Student: The target is bacterial L-ectoine synthase: MFVKKLSDTLITPAHVTGDAFESRRILLAADGLGYSFHDTVVKKGSTQRLEYKNHIEANYCIEGEGEVEEVSTGQVWPLRPGTMYVLDQHDAHIIRATQSDLRFICIFTPALSGEETHDASGSYAPPG

The starting minibinder is: GVLSLNYDDYFVSFPLSEESNRRRRARRRSGGSSGSSTDVYTLYIYDRNGNELRVQEIELPSSATDNEIFDAARAVVDEVDAEQ

Co-folded model of the target and the binder:
Amino acid sequence: MFVKKLSDTLITPAHVTGDAFESRRILLAADGLGYSFHDTVVKKGSTQRLEYKNHIEANYCIEGEGEVEEVSTGQVWPLRPGTMYVLDQHDAHIIRATQSDLRFICIFTPALSGEETHDASGSYAPPG
Amino acid sequence: GVLSLNYDDYFVSFPLSEESNRRRRARRRSGGSSGSSTDVYTLYIYDRNGNELRVQEIELPSSATDNEIFDAARAVVDEVDAEQ
Repeated sequence: MFVKKLSDTLITPAHVTGDAFESRRILLAADGLGYSFHDTVVKKGSTQRLEYKNHIEANYCIEGEGEVEEVSTGQVWPLRPGTMYVLDQHDAHIIRATQSDLRFICIFTPALSGEETHDASGSYAPPG
Repeated sequence: GVLSLNYDDYFVSFPLSEESNRRRRARRRSGGSSGSSTDVYTLYIYDRNGNELRVQEIELPSSATDNEIFDAARAVVDEVDAEQ
């Protein structure tokens, strides 16, 4: 059993900041749990397309308003606190922070290594 | 706003080109839209380590959807990936 606080993560390399987002990577592959747990901010006015071929991902909106689009269908859902979307087929998707910053709790399985935390954000590498 | 693409091992940032913005403003001042108008994006393609692998302009119809813009950027990333 261990305890982690967001405030402790903010002062480490697990806090990644870019022009369009912030990632606070609380749990990673090195923690040995089989999943990652991130606190992520998508900054207002950004539009990001993401596709992670090696991970299943669940994203739970806890702050803000925006939208998510499924690329394969063009279907769009509003995002508000309490909305979760799940990329169970490695789905390419678009996040639009239209009204405010969006804040998500992000869960990945298999876990992310954390070595994807570079000055320019990149795609995540396959585990192992 | 800011457009970005996270695609496997690559990150792409692609602001509108100043040249594209100049052309777009000129077309609006003329009051005409009788022909196809275009926007030019400058793609900055990075690897996972933050190394800049390519800077390339692409020209797309101003009517292009976000997905059409991202598909065009992804095609350039695929070319870059094949060169690695």

Tutor: Every structure here, and every gain, loss or lack of change, is computed rather than measured.

Student: The first step is binder Phe70 to Tyr, in helix 2. The phenylalanine rests against target Thr47, Arg49 and Ile94.

Tutor: Binding is expected to be about the same, so the start remains the working design. Tyrosine keeps those contacts and adds a hydrogen bond to the target's Thr47 backbone, with no evident benefit.

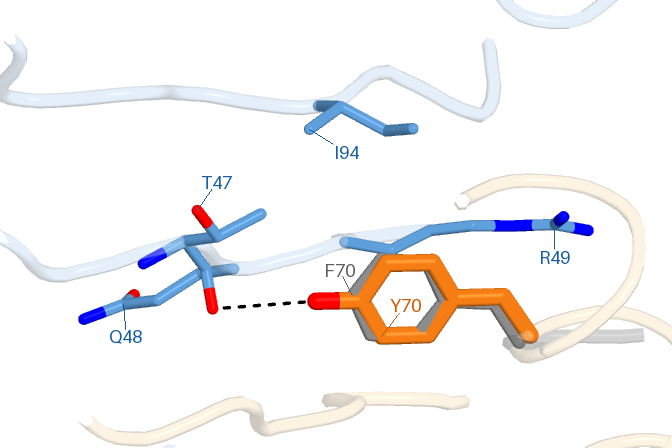
Binder Phe70 to Tyr, with the old side chain gray, the new one orange, and target Thr47, Arg49 and Ile94 blue. Each close-up shows one of several predicted models, with close polar atoms joined by dashes; the text follows the consensus of the predictions, so the two can differ.

Student: What about binder Leu3 to Gln? This strand 1 leucine touches target Thr47.

Tutor: That is expected to be a far weaker binder, with no reliable placement on the target. A polar amide may substitute poorly for nonpolar packing.

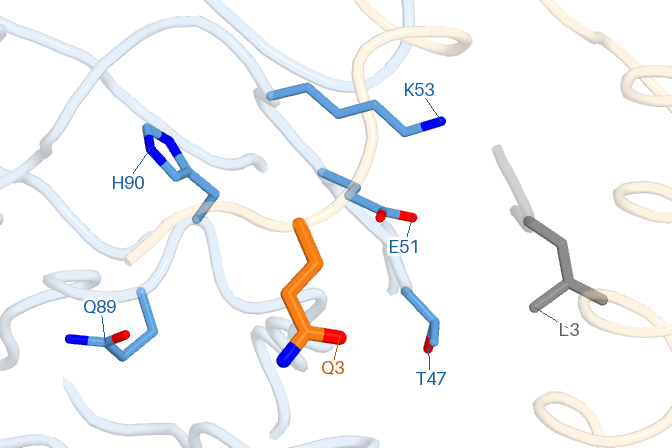
Leu3 to Gln, overlaid on the earlier pose, with target Thr47, Glu51 and Lys53.

Student: Binder Ser4, in strand 1, makes backbone hydrogen bonds with target Thr47 and Arg49. How does Ser4 to Trp fare?

Tutor: Predicted binding hardly changes, so serine stays. Tryptophan keeps the backbone bonds and reaches target Ala20, Phe21 and Gln48, while binder Asp8 stops packing against target Lys53. There seems to be room for bulk here, but little reward.

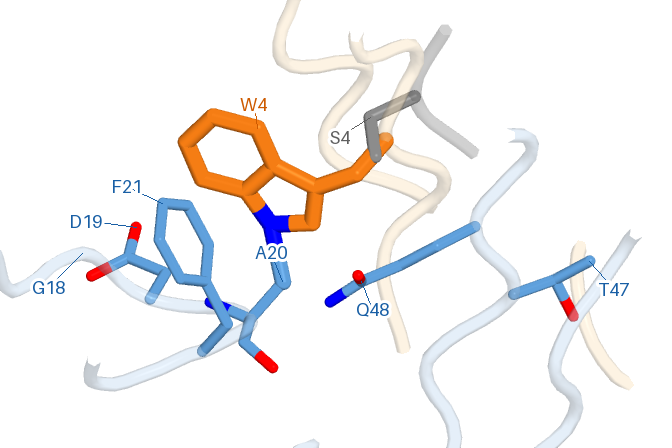
Ser4 to Trp beside target Ala20, Phe21 and Gln48.

Student: Next come binder Asp8 to Pro, Asn67 to Val and Asp71 to Gly. Loop residue Asp8 forms a salt bridge with target Lys53. In helix 2, Asn67 hydrogen-bonds to target Arg49 and Glu69, and Asp71 pairs with that arginine.

Tutor: A weaker binder is expected, and its docking is uncertain. Losing those polar partners could explain it, though no single mutation can be blamed.

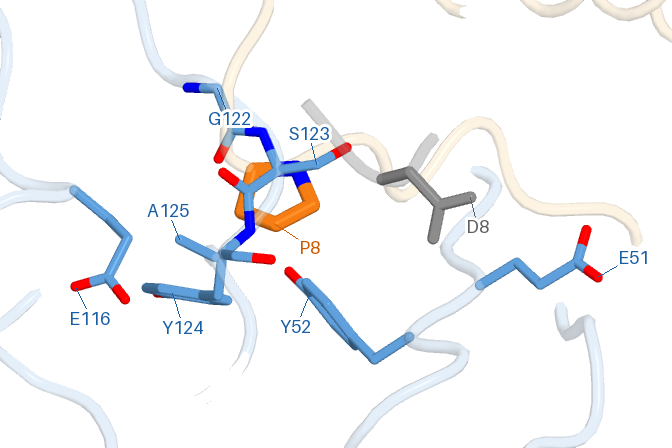
Asp8 to Pro, overlaid on the earlier pose, with target Glu51 and Tyr52.

Student: And binder Phe70 to Leu, replacing the ring over target Thr47, Arg49 and Ile94?

Tutor: This variant is expected to bind far more weakly. No dependable pose emerges, perhaps because leucine cannot cover that patch as a flat ring does.

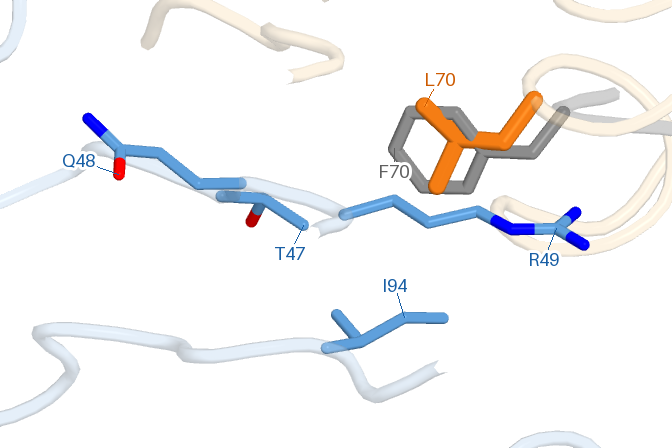
Phe70 to Leu with target Thr47, Arg49 and Ile94.

Student: Binder Arg48, in a loop, only grazes target Ala120. What does Arg48 to Lys do?

Tutor: It leaves expected binding about level, and arginine stays. Lysine brushes target Gly122, Ser123 and Tyr124, while binder Tyr7 loses its hydrogen bond to target Lys53. Keeping a long, positive side chain probably makes this a mild change.

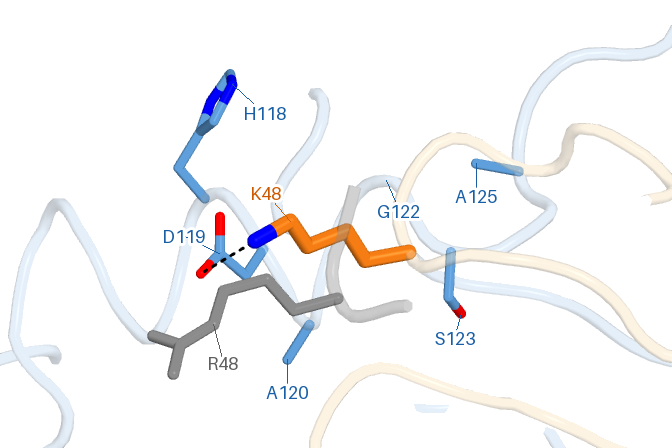
Arg48 to Lys near target Ala120, Gly122 and Ser123.

Student: How about binder Tyr10 to Ile, in strand 2? The tyrosine has no consistent target contact.

Tutor: The prediction is a far weaker binder, without a trustworthy pose. Interface contacts don't explain this; the tyrosine may support the binder's own fold.

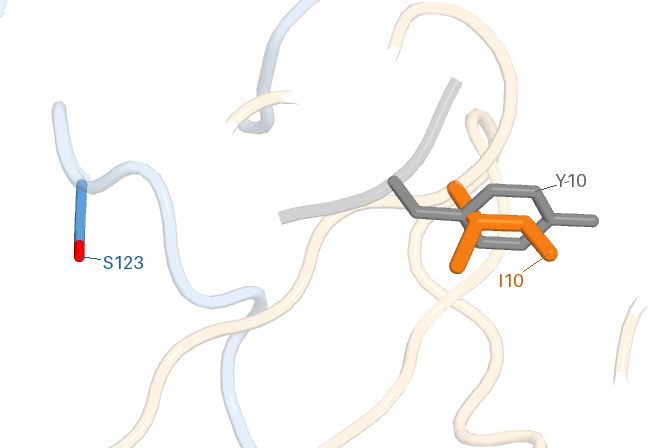
Tyr10 to Ile with target Ser123.

Student: Binder Phe70 to Asp again changes the ring lying on target Thr47, Arg49 and Ile94. What happens?

Tutor: Much weaker binding is expected, and the complex is poorly defined. Aspartate could in principle pair with the arginine, but it is probably too small and polar to replace the ring's packing.

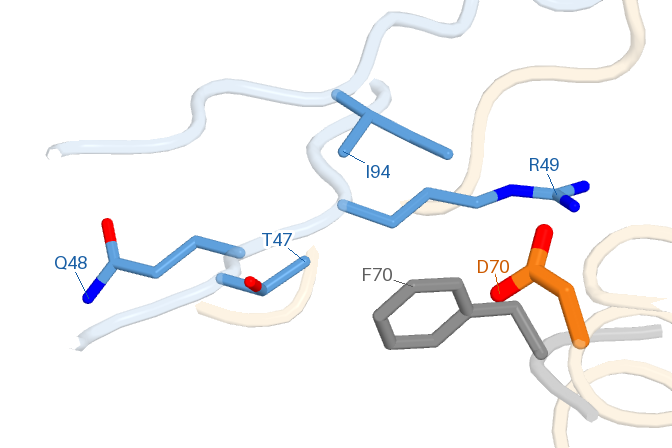
Phe70 to Asp, overlaid on the earlier pose, with target Thr47, Arg49 and Ile94.

Student: And binder Phe70 to Ile, over that same patch?

Tutor: It too is expected to be a far weaker binder, with no settled placement. Of the replacements tried, only tyrosine holds up, suggesting that the patch needs an aromatic ring and that hydrophobicity alone is insufficient.

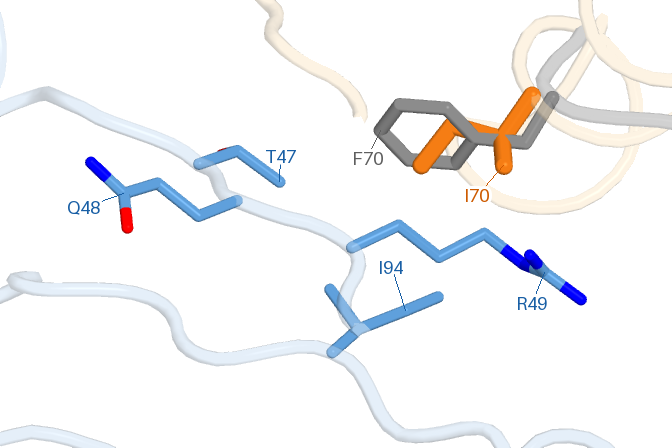
Phe70 to Ile with target Thr47, Arg49 and Ile94.

Student: Binder Phe11, in strand 2, leans on target Ser121. What follows from Phe11 to Pro?

Tutor: Predicted binding falls sharply, leaving no reliable pose. Proline removes both the aromatic ring and a backbone hydrogen-bond donor, so it may disrupt the strand.

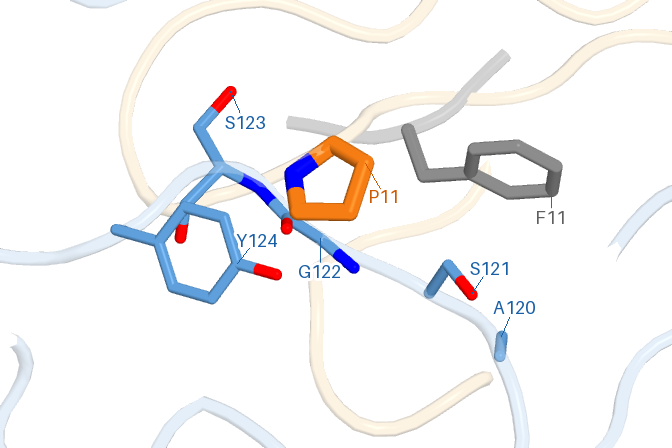
Phe11 to Pro, overlaid on the earlier pose, with target Ala120, Ser121 and Tyr124.

Student: What of binder Asn67 to Phe, where the asparagine hydrogen-bonds to target Arg49 and Glu69?

Tutor: Expect a far weaker binder, again of uncertain placement. A bulky nonpolar ring probably suits these charged neighbors poorly. The working design is still the start.

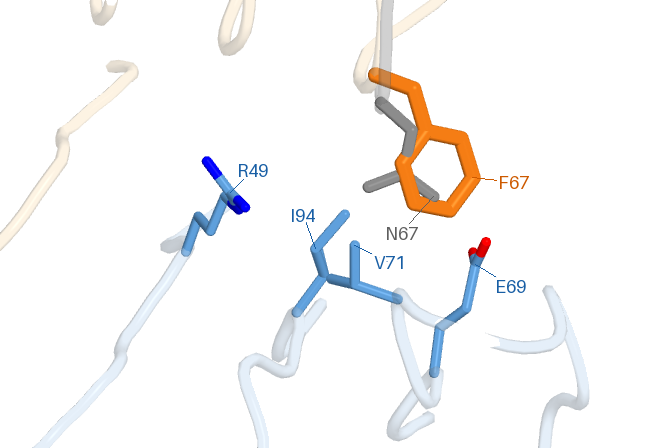
Asn67 to Phe with target Arg49, Glu69 and Ile94.

Student: The next step combines binder Val2 to Ile, Ser4 to Thr and Asn6 to Gln. These strand 1 residues pair through their backbones with target Thr47, Arg49 and Glu51, and Asn6 also touches target Leu50.

Tutor: Together they are expected to make a stronger binder, which becomes the working design. The backbone pairing persists. Ile2 adds packing against target Asp19, Ala20 and Tyr124; Thr4 hydrogen-bonds to target Gln48 and touches the same tyrosine; Gln6 reaches target Tyr52. Slightly larger side chains seem to fill out the interface, but the credit belongs to the set.

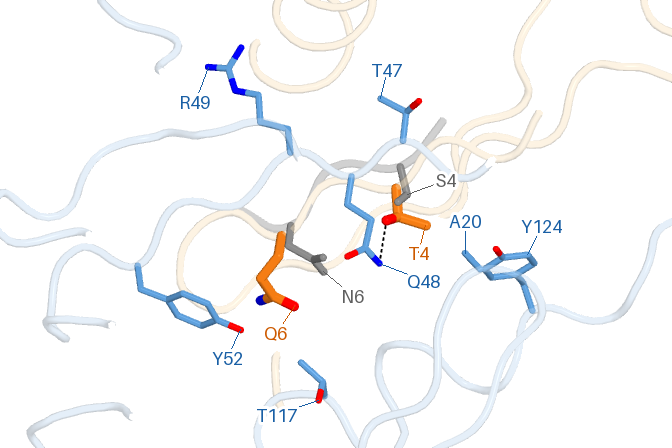
Asn6 to Gln and Ser4 to Thr with target Gln48, Tyr52 and Tyr124.

Student: Binder Ser13, in strand 2, now touches target Tyr124. What about Ser13 to Glu?

Tutor: Stronger binding is expected, and the mutation is carried forward. The glutamate has no persistent target contact in this model, so contacts don't explain the gain.

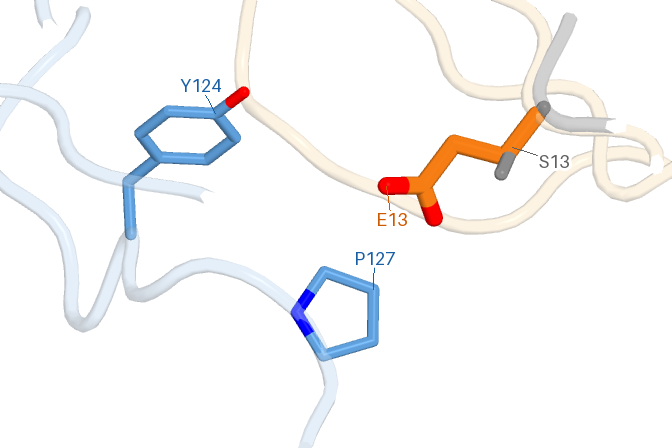
Ser13 to Glu with target Tyr124 and Pro127.

Student: Then binder Gln6 to Thr? The glutamine lies against target Leu50 and Tyr52, with backbone bonds to target Arg49 and Glu51.

Tutor: That is expected to be a weaker binder, so glutamine stays. Threonine keeps the backbone bonds and the leucine contact but misses the tyrosine. The pose shifts, bringing new contacts with target Thr117 and His118, while binder Tyr7 and Asp8 lose hydrogen bonds to target Lys53. The longer side chain may help seat this end of the strand.

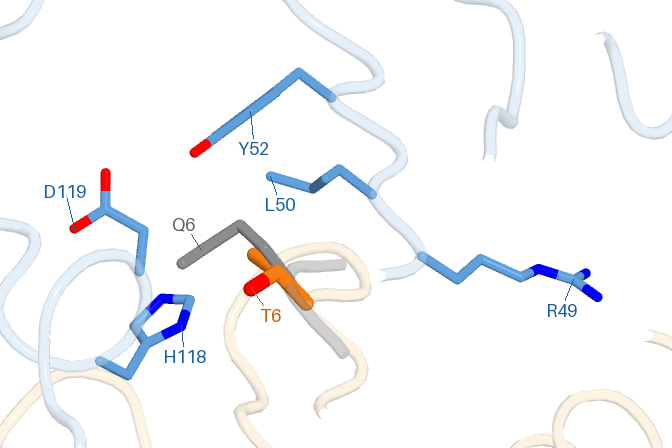
Gln6 to Thr with target Arg49, Leu50 and Tyr52.

Student: Now take binder Phe14 to Val, Arg48 to Ser and Arg74 to Leu. The first two are loop residues without stable target contacts. Arg74, in helix 2, forms a salt bridge with target Glu51 but sits near the target's positive Arg49 and Lys53.

Tutor: The combination is expected to bind more weakly and is dropped. In a shifted pose, Ser48 skims target Thr117 and His118, and Leu74 skims target Arg49. Binder Phe11 gains contact with target Tyr124, and binder Ile2 loses target Asp19. This step alone cannot separate the causes.

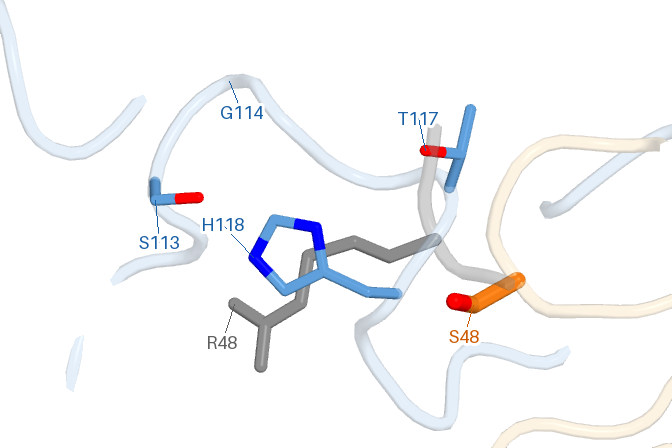
Arg48 to Ser near target Thr117 and His118.

Student: What about binder Leu5 to Glu, Asp8 to Asn and Asp71 to Glu? Leu5, in strand 1, packs against target Arg49, with which Asp71 forms a salt bridge. Asp8 bonds to the target's Glu51 backbone and Lys53.

Tutor: A far weaker binder is predicted, with no convincing pose. Lost nonpolar packing or a lost salt bridge might be responsible, but neither is tested alone.

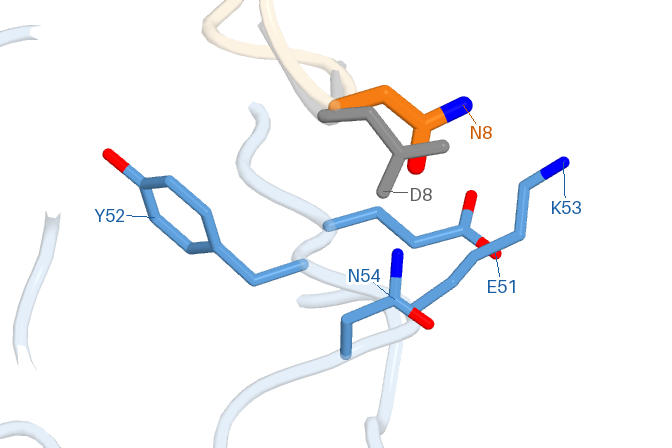
Asp8 to Asn, overlaid on the earlier pose, with target Glu51 and Lys53.

Student: And binder Arg74 to Leu by itself, replacing the arginine beside target Arg49, Glu51 and Lys53?

Tutor: This is expected to be a stronger binder, and it becomes the working design. Leucine only brushes target Arg49, so relief of charge repulsion plausibly outweighs the lost salt bridge. The pose also shifts: binder Thr4 packs against target Phe21 and Gln48, and binder Phe11 against target Val16. Meanwhile, binder Ile2, Gln6 and Asp66 lose their respective contacts with target Asp19, Tyr52 and Arg96.

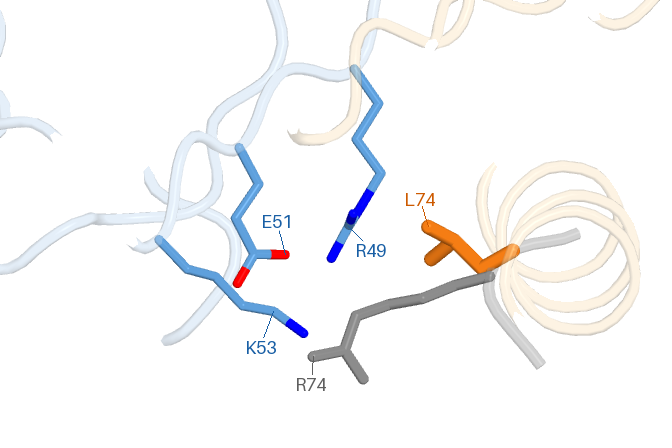
Arg74 to Leu with target Arg49, Glu51 and Lys53.

Student: What if binder Phe14 to Val is added? That loop residue still has no lasting target contact.

Tutor: Expected binding is essentially unchanged, so phenylalanine stays. Valine finds no steady partner either. Binder Ile2 trades target Ala20 and its backbone bond with target Thr47 for target Asp19, and binder Asp71 gains a salt bridge to target Arg49. This variant differs from the earlier triple mutant only at position 48, which points to Arg48 to Ser as the likely liability there.

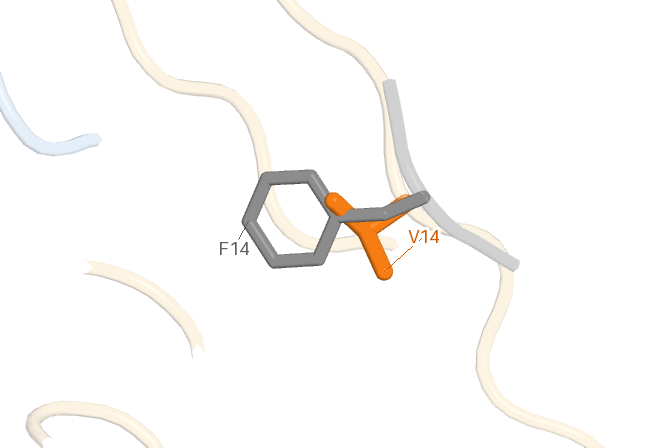
Phe14 to Val, with no target residue close enough to draw.

Student: Which design comes out best overall?

Tutor: The one carrying Val2 to Ile, Ser4 to Thr, Asn6 to Gln, Ser13 to Glu and Arg74 to Leu. It is expected to be a far stronger binder than the start, and its interface is confidently modelled.

Its sequence is: GILTLQYDDYFVEFPLSEESNRRRRARRRSGGSSGSSTDVYTLYIYDRNGNELRVQEIELPSSATDNEIFDAALAVVDEVDAEQ

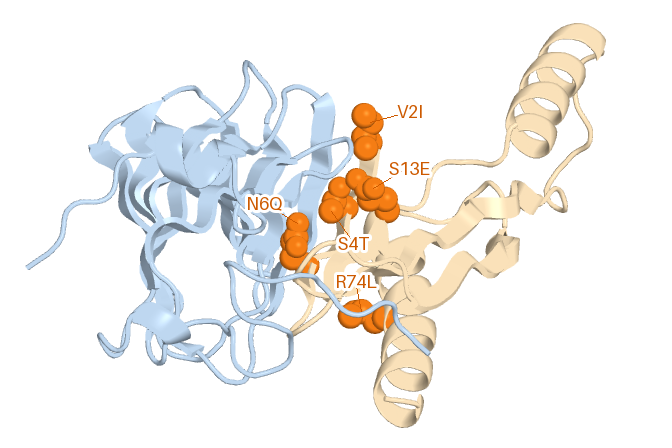
The final complex, with the target pale blue, the binder pale orange and side chains that differ from the start as orange spheres.

Student: So what does this target want from a binder?

Tutor: The predictions favor a binder strand whose backbone pairs with target Gly45, Thr47, Arg49 and Glu51. Along it, they favor Ile2, Thr4 and Gln6 as a set, and nonpolar Leu3 against target Thr47. Binder Leu5 covers target Arg49, while binder Tyr7 and Asp8 hold target Lys53, though none of these three is tested alone.

On the binder's helix, they favor an aromatic ring at 70, polar asparagine over phenylalanine at 67, and neutral leucine over arginine at 74, near the target's positive charges. Elsewhere in the binder, they favor glutamate at 13, for unclear reasons, and arginine or lysine at 48. They argue against aliphatic or acidic residues at 70, threonine at 6, proline at 11, and assuming that a residue such as Tyr10 is dispensable because it lacks target contacts.